# Side-chain replacements in an antibody Fv against a PemK/MazF family toxin

The target is a type II toxin-antitoxin system PemK/MazF family toxin from Eubacteriales.

Target sequence: MYIQGTVIDIEFPFQGDSQKTKRRPAVVTDFDDMHTTVILLKVTSHEPRTDYDYVLLDAGMAGLKEGSVIRCNHILTVNNDLLCDKRGDLSRRDFIRVLALYQTALISGSEELY

Starting Fv, numbered sequentially along each chain: VH: EVQLVESGGGLVQPGGSLRLSCAASGFTEFDPFMHWVRQAPGKGLEWVASINMYNDPTYYADSVKGRFTISADTSKNTAYLQMNSLRAEDTAVYYCAREDLGSRSLRRIFFDYWGQGTLVTVSS VL: DIQMTQSPSSLSASVGDRVTITCRASQDISNYLAWYQQKPGKAPKLLIYSASTLQSGVPSRFSGSRSGTDFTLTISSLQPEDFATYYCQQGSIPGMLITFGQGTKVEIK

Structure prediction before any mutation:
């Protein structure tokens, strides 16, 4: 089931090594028109590095620790057979800003795909 | 009920300026963009400009770069198009438009919602 | 810098006719194409998105298809209310690549 703004735990590959994964939080952000695939954005506790990195204002509502960062151009695409293994939801104000940065990354061709 | 309302059109001399507004209401969705599309009398549709309402990247068609400026006031859910150095070829109905995020992927830009349009006439 | 070429520029047809309008992209745009209907004095109305998906509330006599870079809007049985101008639009990302075809005016005899 596809629900935008939900924070879930998932096996997220390491950048540069698709054989190796780690369970980490990710944000359900977008989908294809057929709703067969879901676009996830990487969550990290590391400092923001680029203009596409967004520091959450309402991390508690998201089930995340204070200072958590959404890397809005770090994209994992999965089949829409995700279970409801939910941490929390982004607040409306956080999700609006995540969507804005995500779409800006798409327009500028700045995606980092996993 | 979603509504887009343009205003600010009118008659202006070449070299003049106008400021258009597009007020949005009834949106509960998170679409970050507002777009302007124009149509000269008897002609086709031409995309003009877009703004990301929340982080302010702006995008312009080549035909208007340097003359038009798009801006937004997110507290009023309103976008603006400042049109300077107007020329006869800028005469058009100007529409604002938005996507419906709940029906499609953000990886494609298609316009579900259009305002009624506001006429800009540039004539001596 | 994607060009969208519509054909024909205009056509006349009778009620009940099958009408076909084509739009050709200058390069591959996948299925990232929409069709709009515009009646005189009105804003455009989205008919079809993603090449072939019918927008909610649009009659089933409208359909869209894709073959490579060629896209087709078909009206299976033209009705009097279908008198309008039709536009294709590509909205590919990356870049703000929003381009409309020049339009096809459909006149009912």

Every structure and effect on binding described here comes from computation, not experiment.

## Trial 1: VH P57L and S105R

Introducing VH P57L and S105R is predicted to lower binding sharply against the starting design, which remains the incumbent. VH Pro57 rests on target Thr104, while VH Ser105 lies against target Asp32 and hydrogen-bonds to Asp33 and the Phe31 backbone. The variant has no reliable pose. Arginine may be too long for serine's niche despite the nearby acids, but either replacement could be responsible.

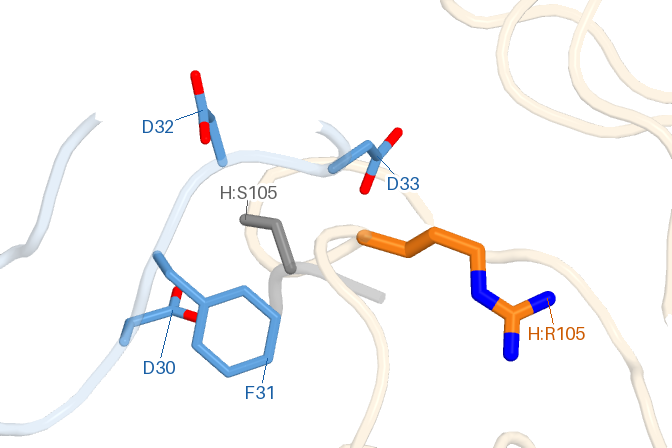
VH S105R overlaid on the incumbent's pose beside target Asp30 to Asp33, with the old side chain gray, the new orange and the target blue. Dashes in these pictures mark polar contacts in a single prediction; some don't hold up in repeat predictions, and the text doesn't count them.

## Trial 2: VH N52L, VL P94M and G95R

With VH N52L, VL P94M and VL G95R, predicted binding goes up, and all three carry forward. VH Leu52 still touches target Ala100 but gives up asparagine's hydrogen bonds to the Ala100 backbone and Thr104. VL Met94 packs against target Leu106, which proline only grazed, and VL Arg95 keeps the main-chain bond to target Ile107. Elsewhere, VL Ile93 gains target Gln103 and VH Pro57 loosens from target Thr104. Added nonpolar packing may explain the gain, though no replacement is isolated.

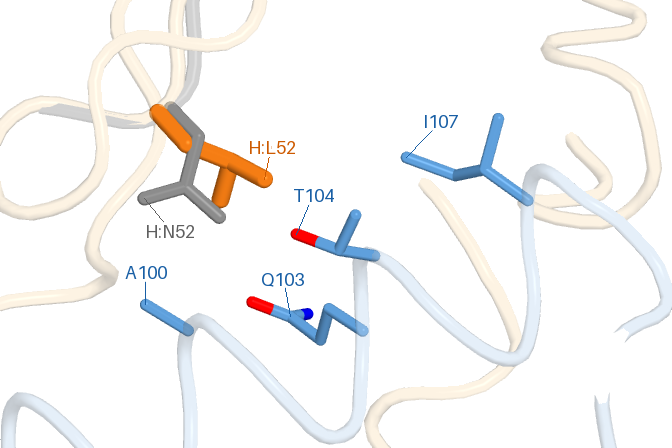
VH N52L beside target Ala100, Gln103, Thr104 and Ile107.

## Trial 3: VH L52H

VH L52H appears inconsequential for predicted binding, so leucine stays. Histidine keeps the contact with target Ala100 and adds packing and a hydrogen bond to Gln103. That bond perhaps only repays the cost of burying a polar ring.

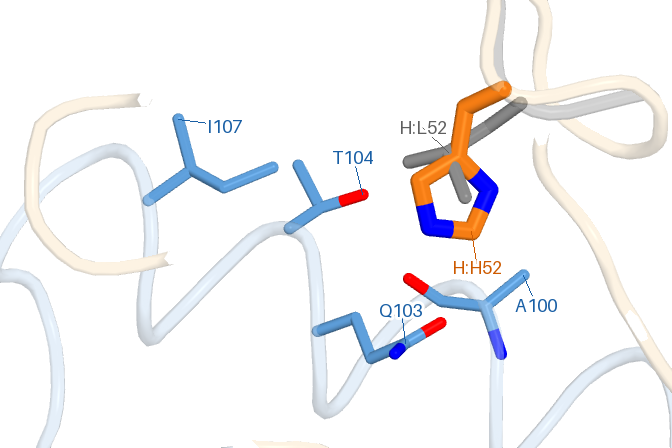
VH L52H beside target Ala100, Gln103, Thr104 and Ile107.

## Trial 4: VH P57T, VL M94Y and M96F

Between the incumbent and the variant with VH P57T, VL M94Y and VL M96F, neither is the better predicted binder, and the incumbent stays. VL Tyr94 and Phe96 take over the methionines' contacts with target Leu106 and Ile107, while VH Thr57, like proline, only brushes target Thr104. VH Phe33 loses target Ile107, and VH Ser105 its backbone bond to target Asp33, without evident net cost.

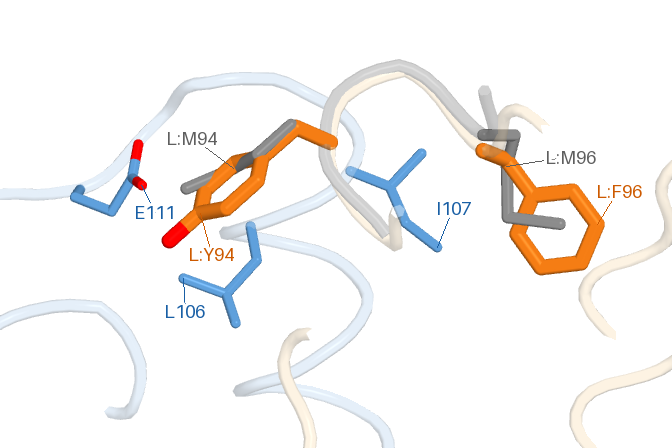
VL M94Y and M96F beside target Leu106, Ile107 and Glu111.

## Trial 5: VH T28I and S105D, VL S50G

With VH T28I, VH S105D and VL S50G, the Fv is predicted to bind far more loosely, and cannot be placed reliably. Aspartate at VH 105 would face target Asp30, Asp32 and Asp33, so repulsion is plausible. Glycine also removes the hydroxyl of VL Ser50, a hydrogen-bond partner of target Asp33. VH Thr28 bonds to target Arg92 through its backbone, which isoleucine could in principle preserve.

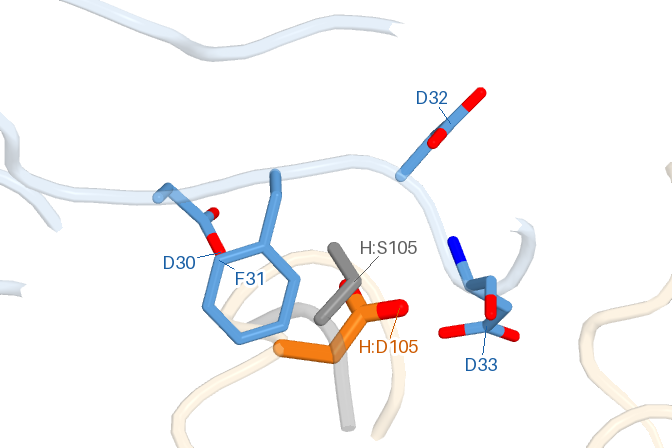
VH S105D overlaid on the incumbent's pose beside target Asp30 to Asp33.

## Trial 6: VL I93L and R95W

Introducing VL I93L and R95W is expected to lower binding greatly. VL Ile93 nestles against target Gln103, Leu106 and Ile107, and VL Arg95 makes a main-chain bond to target Ile107. Altered branching or a bulky indole could disturb this loop, but there is no dependable pose to distinguish them.

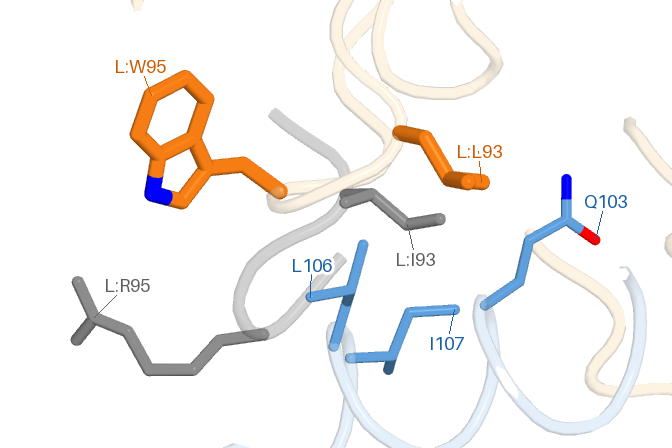
VL I93L and R95W beside target Gln103, Leu106 and Ile107.

## Trial 7: VH S105R, VL S50A and I93F

With VH S105R, VL S50A and VL I93F, predicted binding falls steeply, leaving the pose uncertain. Both serines hydrogen-bond to target Asp33 in the incumbent, and phenylalanine may overfill isoleucine's place on the target helix. Two parts of the interface are probably disturbed at once.

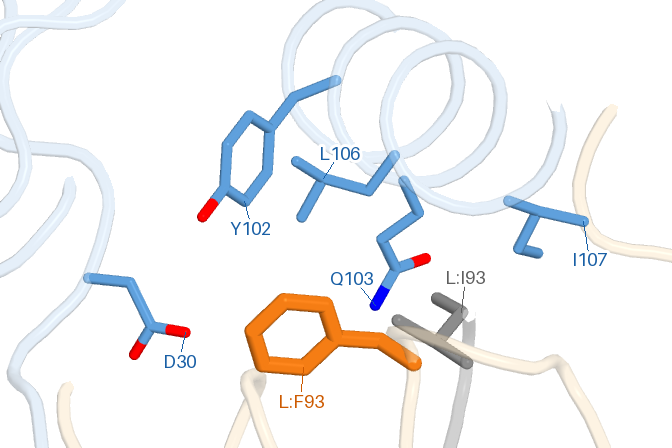
VL I93F beside target Asp30, Tyr102, Gln103, Leu106 and Ile107.

## Trial 8: VH Y54F and L106F

The pair VH Y54F and L106F appears highly detrimental to modelled binding, and no trustworthy pose emerges. VH Tyr54 lies on target Ile96 and Arg97 and loses only a hydroxyl. VH Leu106 sits among target Asp30, Leu99, Tyr102 and Gln103, with backbone bonds to Asp30 and Gln103. Crowding there is the likelier cause, though unproven.

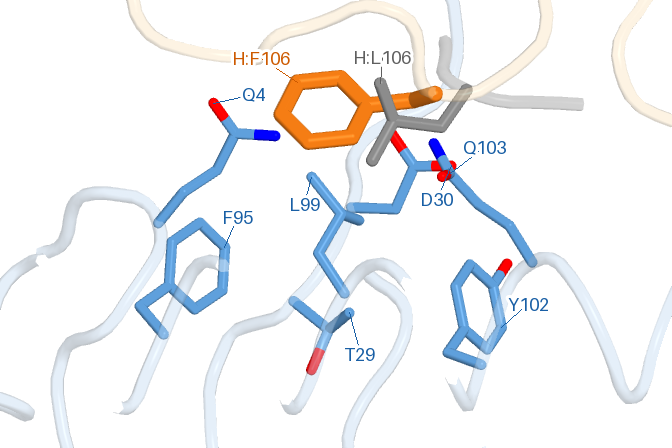
VH L106F among target residues including Asp30, Leu99, Tyr102 and Gln103.

## Trial 9: VH F33H and R104N, VL N31R

Between the incumbent and the variant with VH F33H, VH R104N and VL N31R, the incumbent is by far the better predicted binder. VH Phe33 contacts target Gln103 and Ile107, VH Arg104 skims target Phe31 and Asp33, and VL Asn31 makes no lasting contact. The variant's placement is unresolved, and these contacts do not identify the cause.

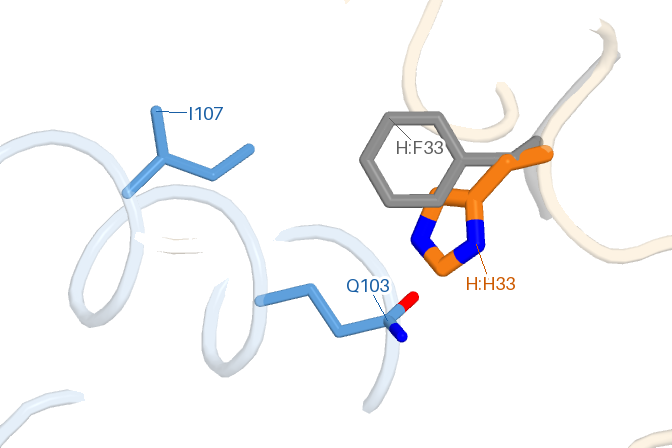
VH F33H overlaid on the incumbent's pose beside target Gln103 and Ile107.

## Trial 10: VH G102S, VL I93F

With VH G102S and VL I93F, the Fv is expected to bind much more loosely, with no settled pose. Phenylalanine may again crowd target Gln103, Leu106 and Ile107. VH Gly102 only grazes target Gln4 and Phe31, but serine could restrict the shape of CDR-H3.

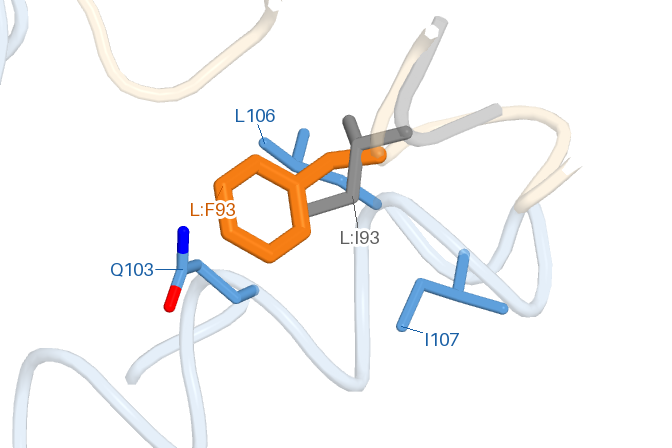
VL I93F overlaid on the incumbent's pose beside target Gln103, Leu106 and Ile107.

## Trial 11: VH Y59S, L101F and S105N

Introducing VH Y59S, L101F and S105N is predicted to lower binding severely. The first removes a ring from target Ile107, the second adds bulk near target Gln4 and Leu99, and the third enlarges the residue bonded to the target's acidic stretch. Without a credible pose, all remain suspects.

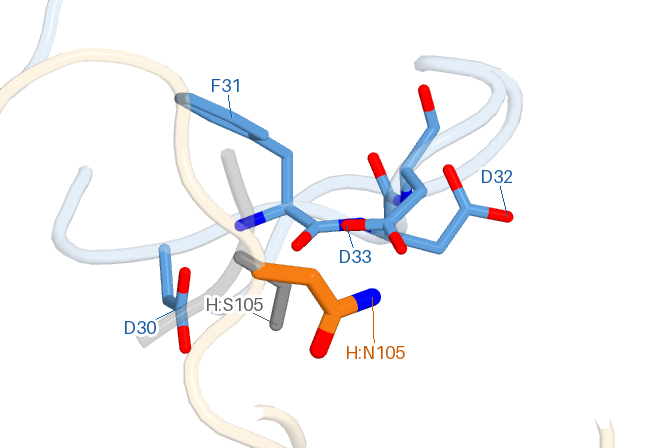
VH S105N overlaid on the incumbent's pose beside target Asp30 to Asp33.

## Trial 12: VH D31G

With VH D31G, predicted binding goes up substantially, and this becomes the incumbent. Neither aspartate nor glycine touches the target steadily, so the effect seems indirect. Neighbouring VH Pro32 gains packing against target Ile96 and Leu99, and VH Asn55 against target Ala100. Glycine's backbone freedom, or the loss of a charge, may let CDR-H1 settle onto the helix.

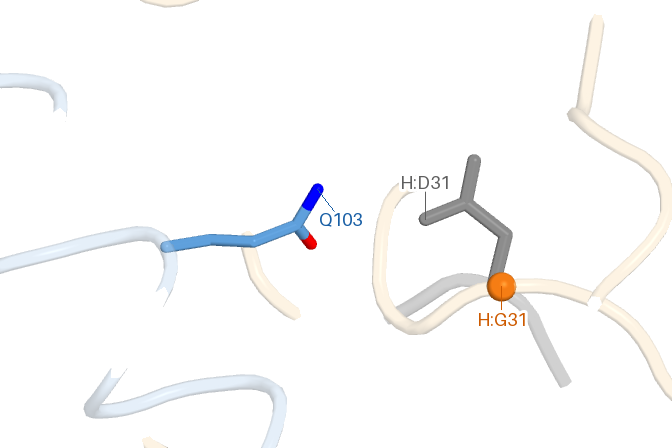
VH D31G shown with target Gln103.

## Trial 13: VH F33L, VL Y32I

VH F33L with VL Y32I appears beneficial to predicted binding, and both are kept. VH Leu33 merely brushes target Gln103, where phenylalanine packed against Gln103 and Ile107. VL 32 has no steady target contact before or after. The contacts do not explain this gain.

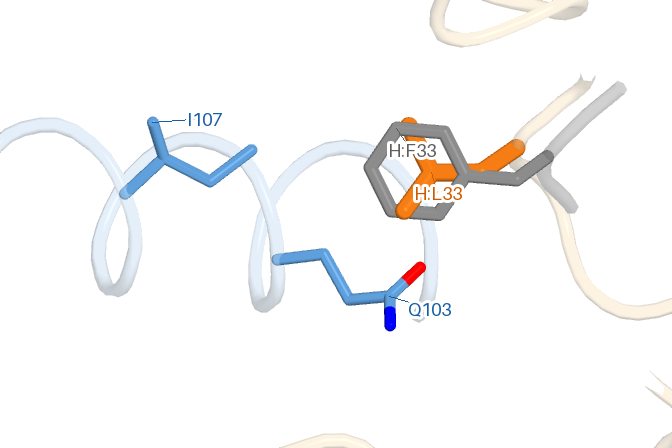
VH F33L beside target Gln103 and Ile107.

## Trial 14: VH Y59I

Of the incumbent and the VH Y59I variant, the incumbent is much the better predicted binder. Isoleucine still reaches target Ile107, but the Fv shifts. VH Pro32 loses target Ile96, Leu99 and Ala100, while VH Phe30 picks up target Phe95 and VH Met53 meets target Leu99 and Ala100. Tyrosine's longer reach may maintain the orientation that seats VH Pro32.

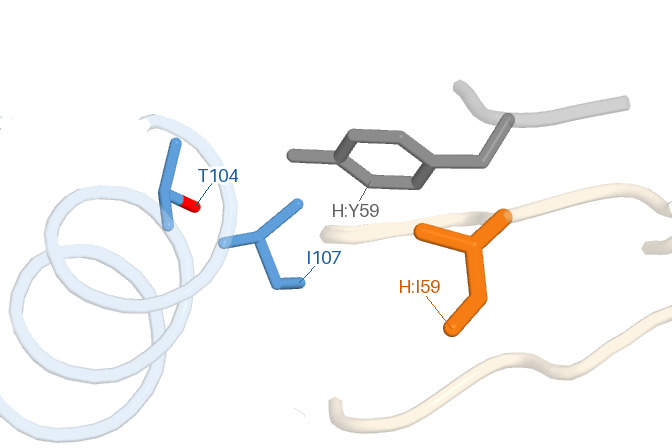
VH Y59I beside target Thr104 and Ile107.

## Trial 15: VH L52R, VL I93V

With VH L52R and VL I93V, the Fv is predicted to bind far more loosely. VH Arg52 keeps target Ala100 and trades packing on Thr104 for a hydrogen bond to Gln103, while VL Val93 retains isoleucine's partners. The pose moves, and VH Pro32 again leaves target Ile96, Leu99 and Ala100. That loss probably matters, whichever replacement causes it.

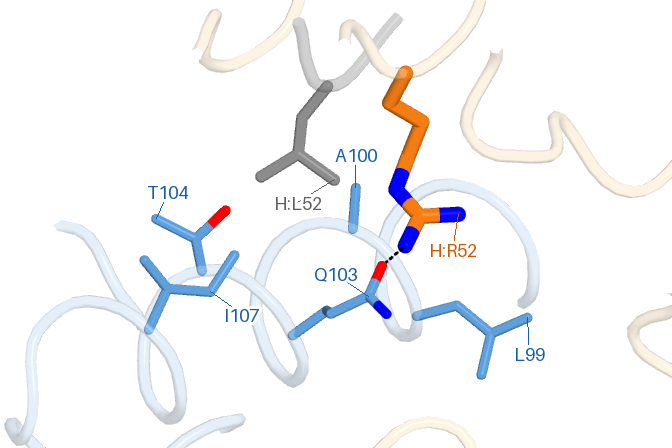
VH L52R beside target Leu99, Ala100, Gln103, Thr104 and Ile107.

## Trial 16: VH L52N

Introducing VH L52N is predicted to leave binding about the same, so leucine stays. Asparagine recovers its hydrogen bonds to target Thr104 and the Ala100 backbone, and VH Tyr54 replaces VH Asn55 against target Ala100. This neutral reversion suggests that the VL replacements supplied the gain in trial 2, although the background has since changed.

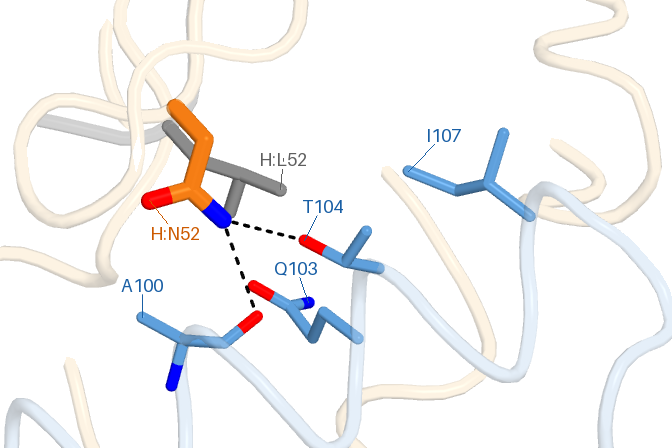
VH L52N beside target Ala100, Gln103, Thr104 and Ile107.

## The final design and what the target wants

The best design carries VH D31G, F33L and N52L with VL Y32I, P94M and G95R, and is predicted to bind far better than the start.

Final Fv: VH: EVQLVESGGGLVQPGGSLRLSCAASGFTEFGPLMHWVRQAPGKGLEWVASILMYNDPTYYADSVKGRFTISADTSKNTAYLQMNSLRAEDTAVYYCAREDLGSRSLRRIFFDYWGQGTLVTVSS VL: DIQMTQSPSSLSASVGDRVTITCRASQDISNILAWYQQKPGKAPKLLIYSASTLQSGVPSRFSGSRSGTDFTLTISSLQPEDFATYYCQQGSIMRMLITFGQGTKVEIK

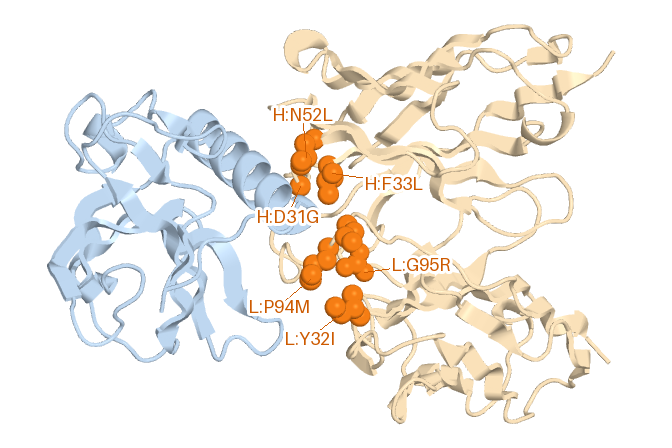
The final complex, target pale blue and Fv pale orange, with side chains that differ from the start as orange spheres.

The predictions favor close nonpolar packing along the target helix from Ile96 to Ile107. VH Pro32 covers one end, helped by glycine at VH 31, while VH Tyr59, VL Ile93 and VL Met96 cover the other. VH 52 accepts leucine, histidine or asparagine, and VL 94 and 96 tolerate aromatic rings. VH Leu106 bridges the helix and the target's acidic stretch, Asp30 to Asp33, where the favored design offers small hydroxyl side chains at VH 105 and VL 50 and a salt bridge from VH Arg108.

The predictions argue against isoleucine at VH 59 and changes that unseat VH Pro32. They also disfavor enlarging VH Ser105 or Leu106, replacing VL Ile93 or Ser50, and putting arginine at VH 52, though those warnings all rest on combined replacements.